Q: What is the target, and where does the binder sit?

A: It is an RNA-binding S4 domain-containing protein from Alphaproteobacteria. The site spans strands and loops, mixing hydrophobic side chains with charged ones, many of them arginines.

Q: The target sequence is: MRIDRFLFFIRLVKSRTLAQGIVAEGRIRIDGRRAAKPSEEVREGSVIALPLRGEVRVIRVLTLPKRRGPPAEARAHYDEIPANVSQENGGD

The starting 78-residue minibinder is: QRERSALEAQVAYMVYQTAMDHGGEEAEKILEKSVENFRKNGILKGMSAEEVKKYAEDLEKSPEGREYLKEIFEISKQ

Structure prediction before any mutation:
Amino acid sequence: MRIDRFLFFIRLVKSRTLAQGIVAEGRIRIDGRRAAKPSEEVREGSVIALPLRGEVRVIRVLTLPKRRGPPAEARAHYDEIPANVSQENGGD
Amino acid sequence: QRERSALEAQVAYMVYQTAMDHGGEEAEKILEKSVENFRKNGILKGMSAEEVKKYAEDLEKSPEGREYLKEIFEISKQ
């Protein structure tokens, strides 16, 4: 599915227009490669890096959404990296 | 260069590249903020923003590093 639709459906971006703009500015990377256009393909297992609120977020696609659903449904389609990795407090 | 996990390598590389896509001083600010946030969440542990930059740049400089990047992103699709 298109990267711009994907980002909108999973609620990482609030509108299709904003998603299209971020991709068109060359700010999105899919599997290490810059997405050239808003229609760039996203697949299950794709690793996406995107800038939000002045920082880079990295996600992995689990499944492709069929609609812009409620937040819990949207969140089920991807893992945020890191997810649940911090059990290493105290410094070595 | 293979001492880090594939996940950590993917994150370091993509964070660097995505931040640098912004250019100039903004790229540096985004990189620093992003690396600090990843460290707080337990990835890129022990790496400064400068170390992430050097790591990603060193990977791109060599044929071996570029082949490694190809491998780790291909594995993520399987």

How is each design judged?

A: Against the reference, meaning the best design so far, on which it is built. All structures and binding effects are computed, not measured.

Q: Do the binder swaps T18P and F38L do anything to binding?

A: Yes, they greatly weaken predicted binding. In the reference, T18 in helix 1 rests on target A49 and V56, and F38 in helix 2 on target V58, I81 and P82. The variant cannot be placed reliably. Proline may disrupt the helix, and leucine may cover less surface.

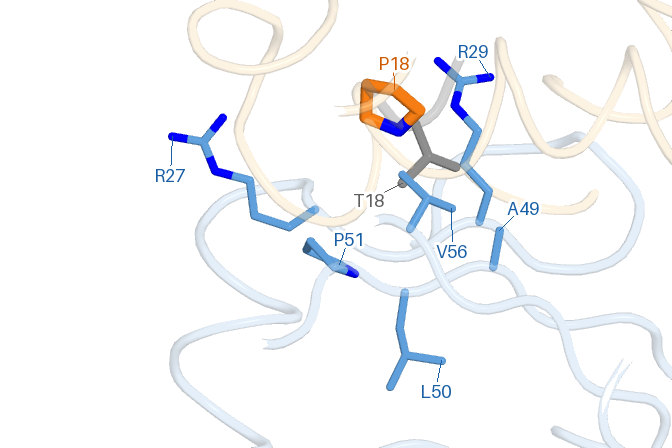
T18P is overlaid on the earlier pose, with the old side chain gray, the new one orange, and target residues including A49 and V56 blue. In every panel, a dashed line is a polar contact in that particular model; the text follows the consensus of the predictions, so the two can differ.

Q: Do Q10V and I30T make a weaker binder?

A: Yes, a weaker one is predicted. V10 meets target V47 more fully than glutamine does, but T30 keeps only target E55, whereas isoleucine also covers G54. The smaller, more polar threonine may fit less well.

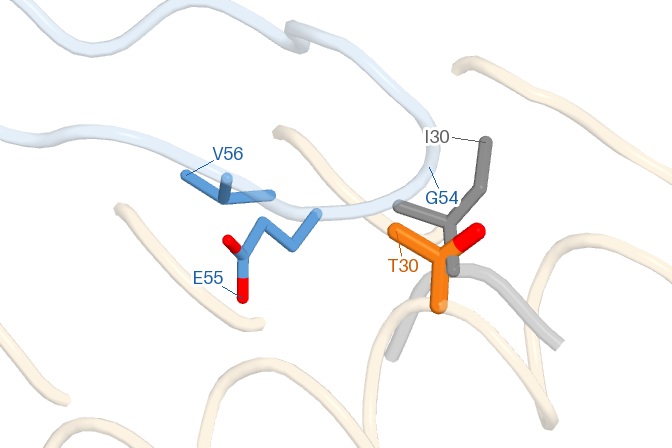
I30T is shown with target G54, E55 and V56.

Q: Is binding preserved, improved or reduced following Q10M and N41K?

A: Improved, by prediction, so this becomes the reference. Where Q10 grazes target V47, the flexible, hydrophobic methionine lies against both V47 and I81. K41 keeps the contact with target P82 and adds a salt bridge to E80, despite sitting near the target's positive R57. Either swap could be responsible.

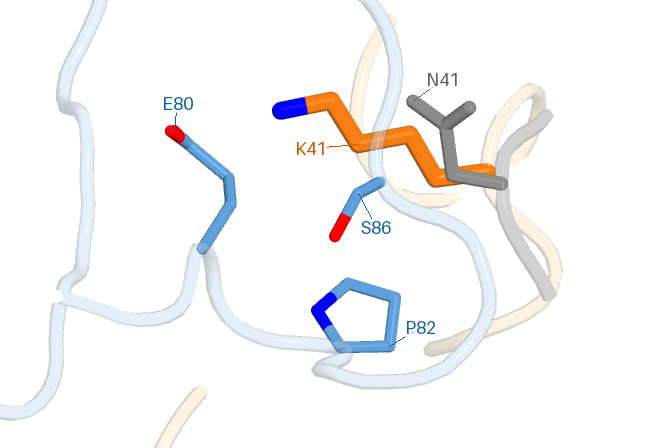
N41K is shown with target E80, P82 and S86.

Q: Do I30T and S34T affect binding at all?

A: Yes, they are predicted to weaken it. In helix 2, T34 retains serine's packing and hydrogen bond to the backbone of target V56, while T30 again loses target G54. That suggests position 30, without isolating it.

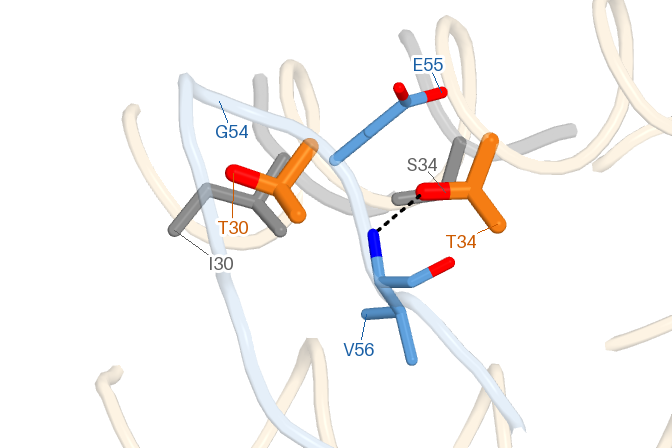
I30T and S34T appear beside target G54, E55 and V56.

Q: Would S34P and F73N leave the binder weaker?

A: Yes, far weaker in the prediction, with no dependable bound arrangement. Proline lacks the hydroxyl S34 can offer target V56 and probably distorts helix 2. In helix 4, asparagine removes a ring that lies on target D31 and G32.

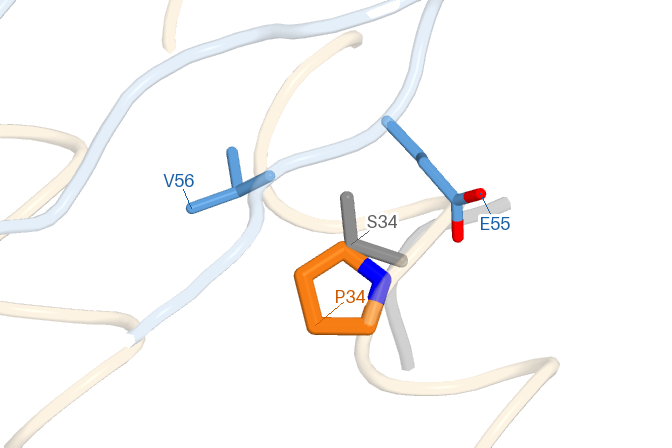
S34P is overlaid on the earlier pose beside target E55 and V56.

Q: Do H22F, I30T and K77T preserve, improve or reduce binding?

A: They reduce predicted binding. F22 contacts target R27 and P51 as histidine does. However, T30 only skims target G54 through V56, and T77 touches target D31 without lysine's salt bridge. Both losses plausibly contribute.

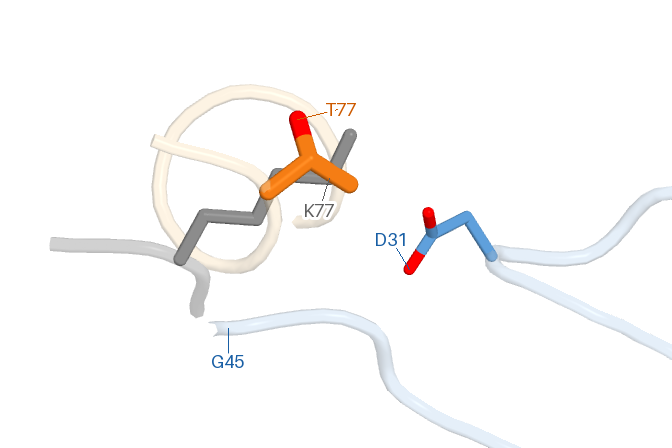
K77T is shown with target D31 and G45.

Q: Do E3A and H22A do anything to binding?

A: Yes, they strengthen it in the model, and both carry forward. Loop position 3 has no lasting target contact either way. A22 gives up most of histidine's contact with target R27 and P51, while binder E26 gains a salt bridge to R27. The smaller residue may make room for that pairing.

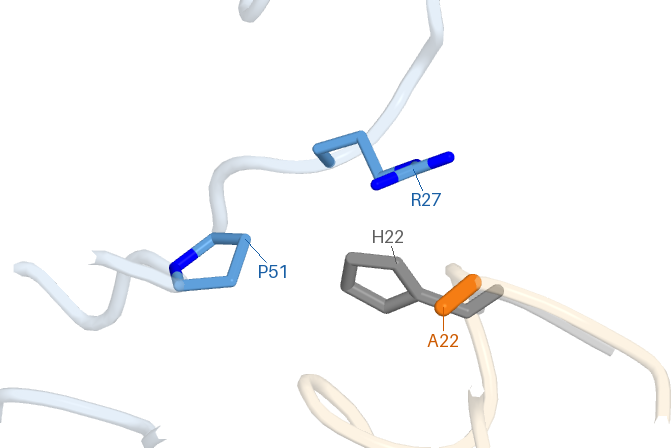
H22A is shown with target R27 and P51.

Q: Is the binder weaker with Y13M, F38I and I43R?

A: Yes, it is predicted to be much weaker. Position 13 loses its faint touch on target G32, and I38 loses phenylalanine's hold on target V58 and P82. Loop residue R43 keeps the target P82 contact and adds hydrogen bonds to the backbone of E80 through P82, apparently too little compensation.

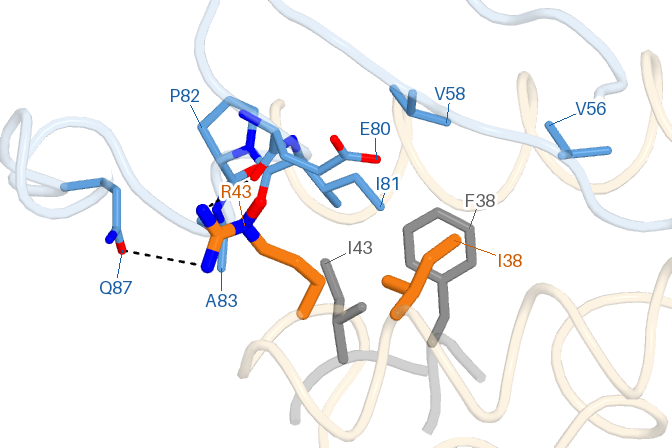
I43R and F38I appear with target residues including V58, E80, I81 and P82.

Q: Is binding preserved, improved or reduced after K41Q and F73L?

A: Reduced, the prediction says. Q41 keeps target P82 and adds V85, but L73 holds only target D31, losing G32. A flat ring may suit that glycine's exposed backbone better, though losing lysine's charge could also matter.

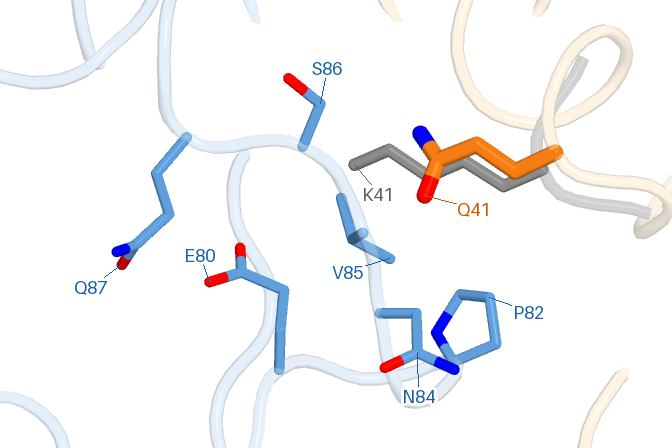
K41Q appears with target residues including E80, P82 and V85.

Q: Do M10R, A22Y and K41N change binding at all?

A: Yes, modelled binding falls sharply. Charged R10 merely brushes target V47, where methionine covers V47 and I81. Y22 leans on target R27 and P51, and binder E26 loses its salt bridge, perhaps through crowding. N41 still meets target P82.

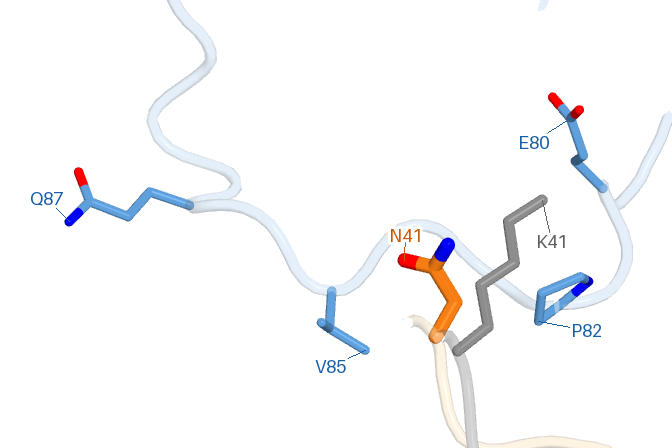
K41N is shown with target E80, P82, V85 and Q87.

Q: Do E26D and K33E make a weaker binder?

A: Yes, predicted binding is weaker. The shorter D26 no longer pairs with target R27. E33 loses lysine's hydrogen bond to the backbone of target R53 and its contact with target E55, whose negative charge may repel it.

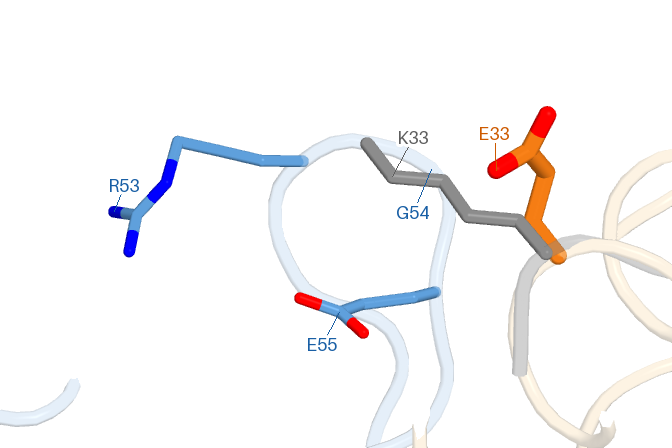
K33E is shown with target R53, G54 and E55.

Q: With A19V and S34F, is binding preserved, improved or reduced?

A: Greatly reduced in the prediction, which gives no trustworthy placement. A19 and S34 both sit by target V56, so larger side chains may not fit, and phenylalanine cannot supply serine's hydrogen bond.

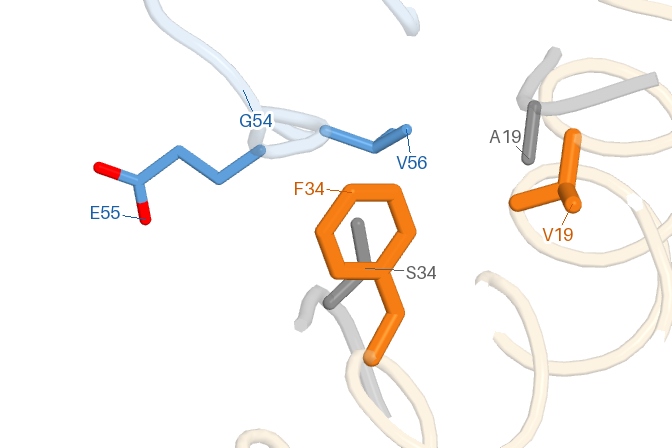
S34F and A19V appear beside target G54, E55 and V56.

Q: Do D21E and E26F have any effect on binding?

A: Yes, they weaken computed binding. D21 forms salt bridges with target R29 and R34, but the longer E21 keeps only R29. Uncharged F26 loses target R27. Poorer pairing with these arginines is the likely cost.

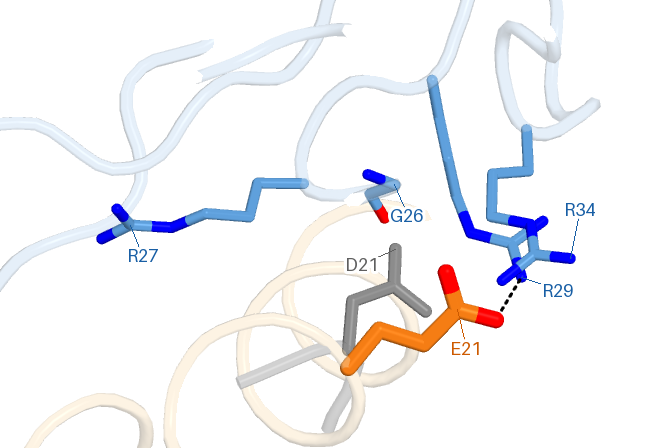
D21E is shown with target G26, R27, R29 and R34.

Q: Would M10H, I30L and S34P weaken the binder?

A: Yes, severely, by prediction, and no reliable complex emerges. The swaps alter residues that meet target V47, I81 and G54 through V56. Proline within helix 2 is again a suspect, though it is never tried alone.

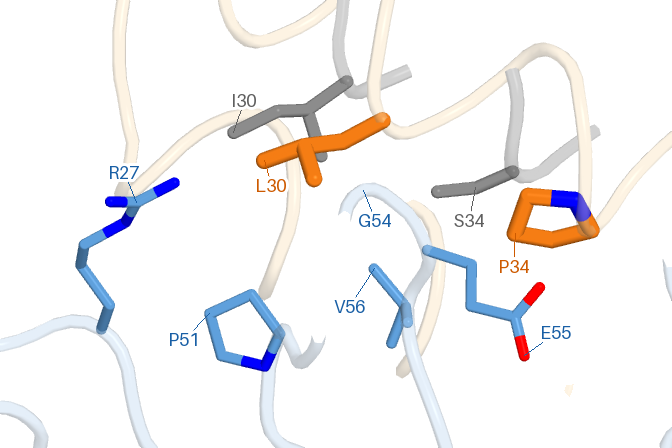
I30L and S34P appear with target residues including G54, E55 and V56.

Q: Is binding preserved, improved or reduced following M14A, Q17W and K33R?

A: Improved in the model, making this the reference. A14 surrenders methionine's contacts with target R29, G32 and V47, and just grazes A49 and V56. W17 replaces glutamine against target R29, where an aromatic ring could favor the arginine's charge. R33 keeps target E55 but loses the hydrogen bond to R53. Binder Y13 and F73 now settle on target G32 and V47 respectively, perhaps using vacated space. No single swap can take the credit.

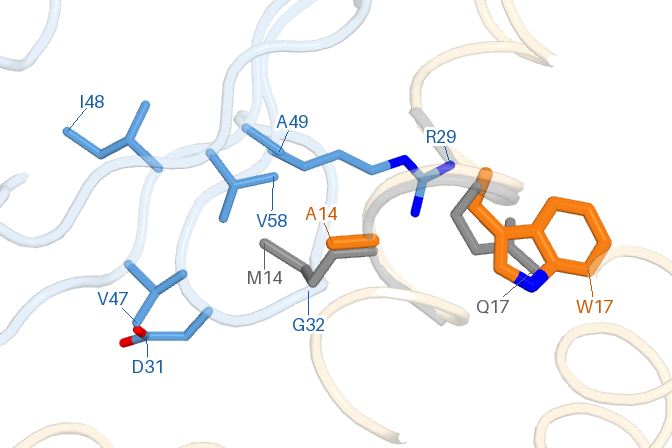
M14A and Q17W appear with target residues including R29, G32, V47 and A49.

Q: Do L7R, V11R and A22G do anything to binding?

A: Yes, they weaken predicted binding greatly. L7 and V11 lightly touch target I81; R7 makes no stable contact, while R11 reaches target P82 and may displace binder F38 and K41, which both lose it. G22 still skims target R27, but glycine could loosen helix 1.

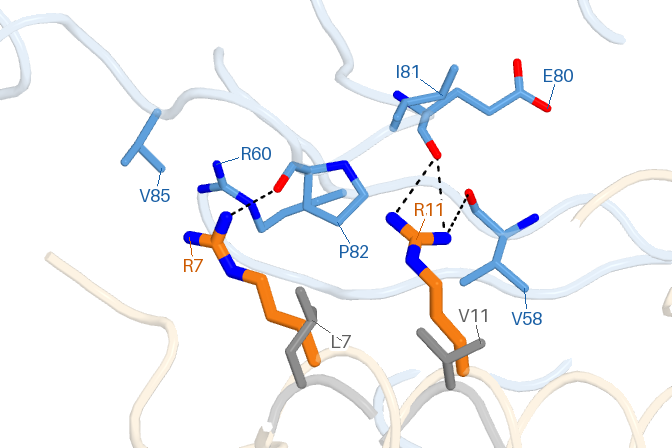
V11R and L7R appear with target residues including R60, I81 and P82.

Q: Do R33L and I43V make a weaker binder?

A: Not weaker, just about equivalent in the prediction, so the reference stays. L33 still lies against target E55 and V43 against target P82, suggesting that these side chains can supply similar packing.

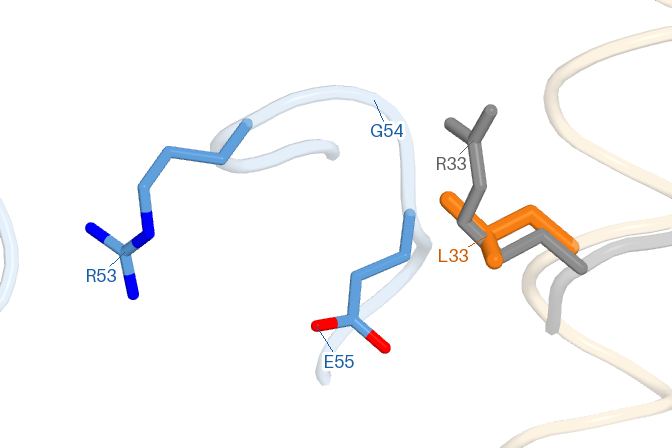
R33L is shown with target R53, G54 and E55.

Q: Which design is best overall?

A: The one carrying E3A, Q10M, M14A, Q17W, H22A, K33R and N41K. It is predicted to bind far better than the start, with a confidently modelled interface.

Its sequence is: QRARSALEAMVAYAVYWTAMDAGGEEAEKILERSVENFRKKGILKGMSAEEVKKYAEDLEKSPEGREYLKEIFEISKQ

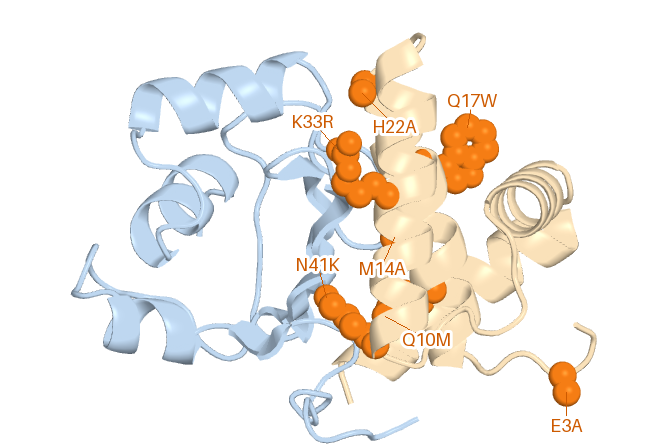
The final complex shows the target in pale blue and the binder in pale orange, with side chains that differ from the start as orange spheres.

Q: What does this target want from a binder?

A: Since the swaps come in groups, preferences at each position are inferences. On helix 1, the predictions favor hydrophobic M10 against target V47 and I81, aromatic W17 against target R29, T18 against target A49 and V56, and small alanines at 14 and 22. Acidic D21 and E26 suit the target's arginines.

On helix 2, they favor I30 over target G54 and E55, a small hydrogen-bonding residue at 34 for the backbone of target V56, and aromatic F38 on target V58 and P82, with binder K41 alongside. Positions 33 and 43 allow some variation. On helix 4, they favor aromatic F73 over target G32 and positive K77 by target D31.

They disfavor proline in the contacting helices, bulk near target V56, arginine at binder positions 7, 10 and 11, threonine at 30, and negative charge at 33.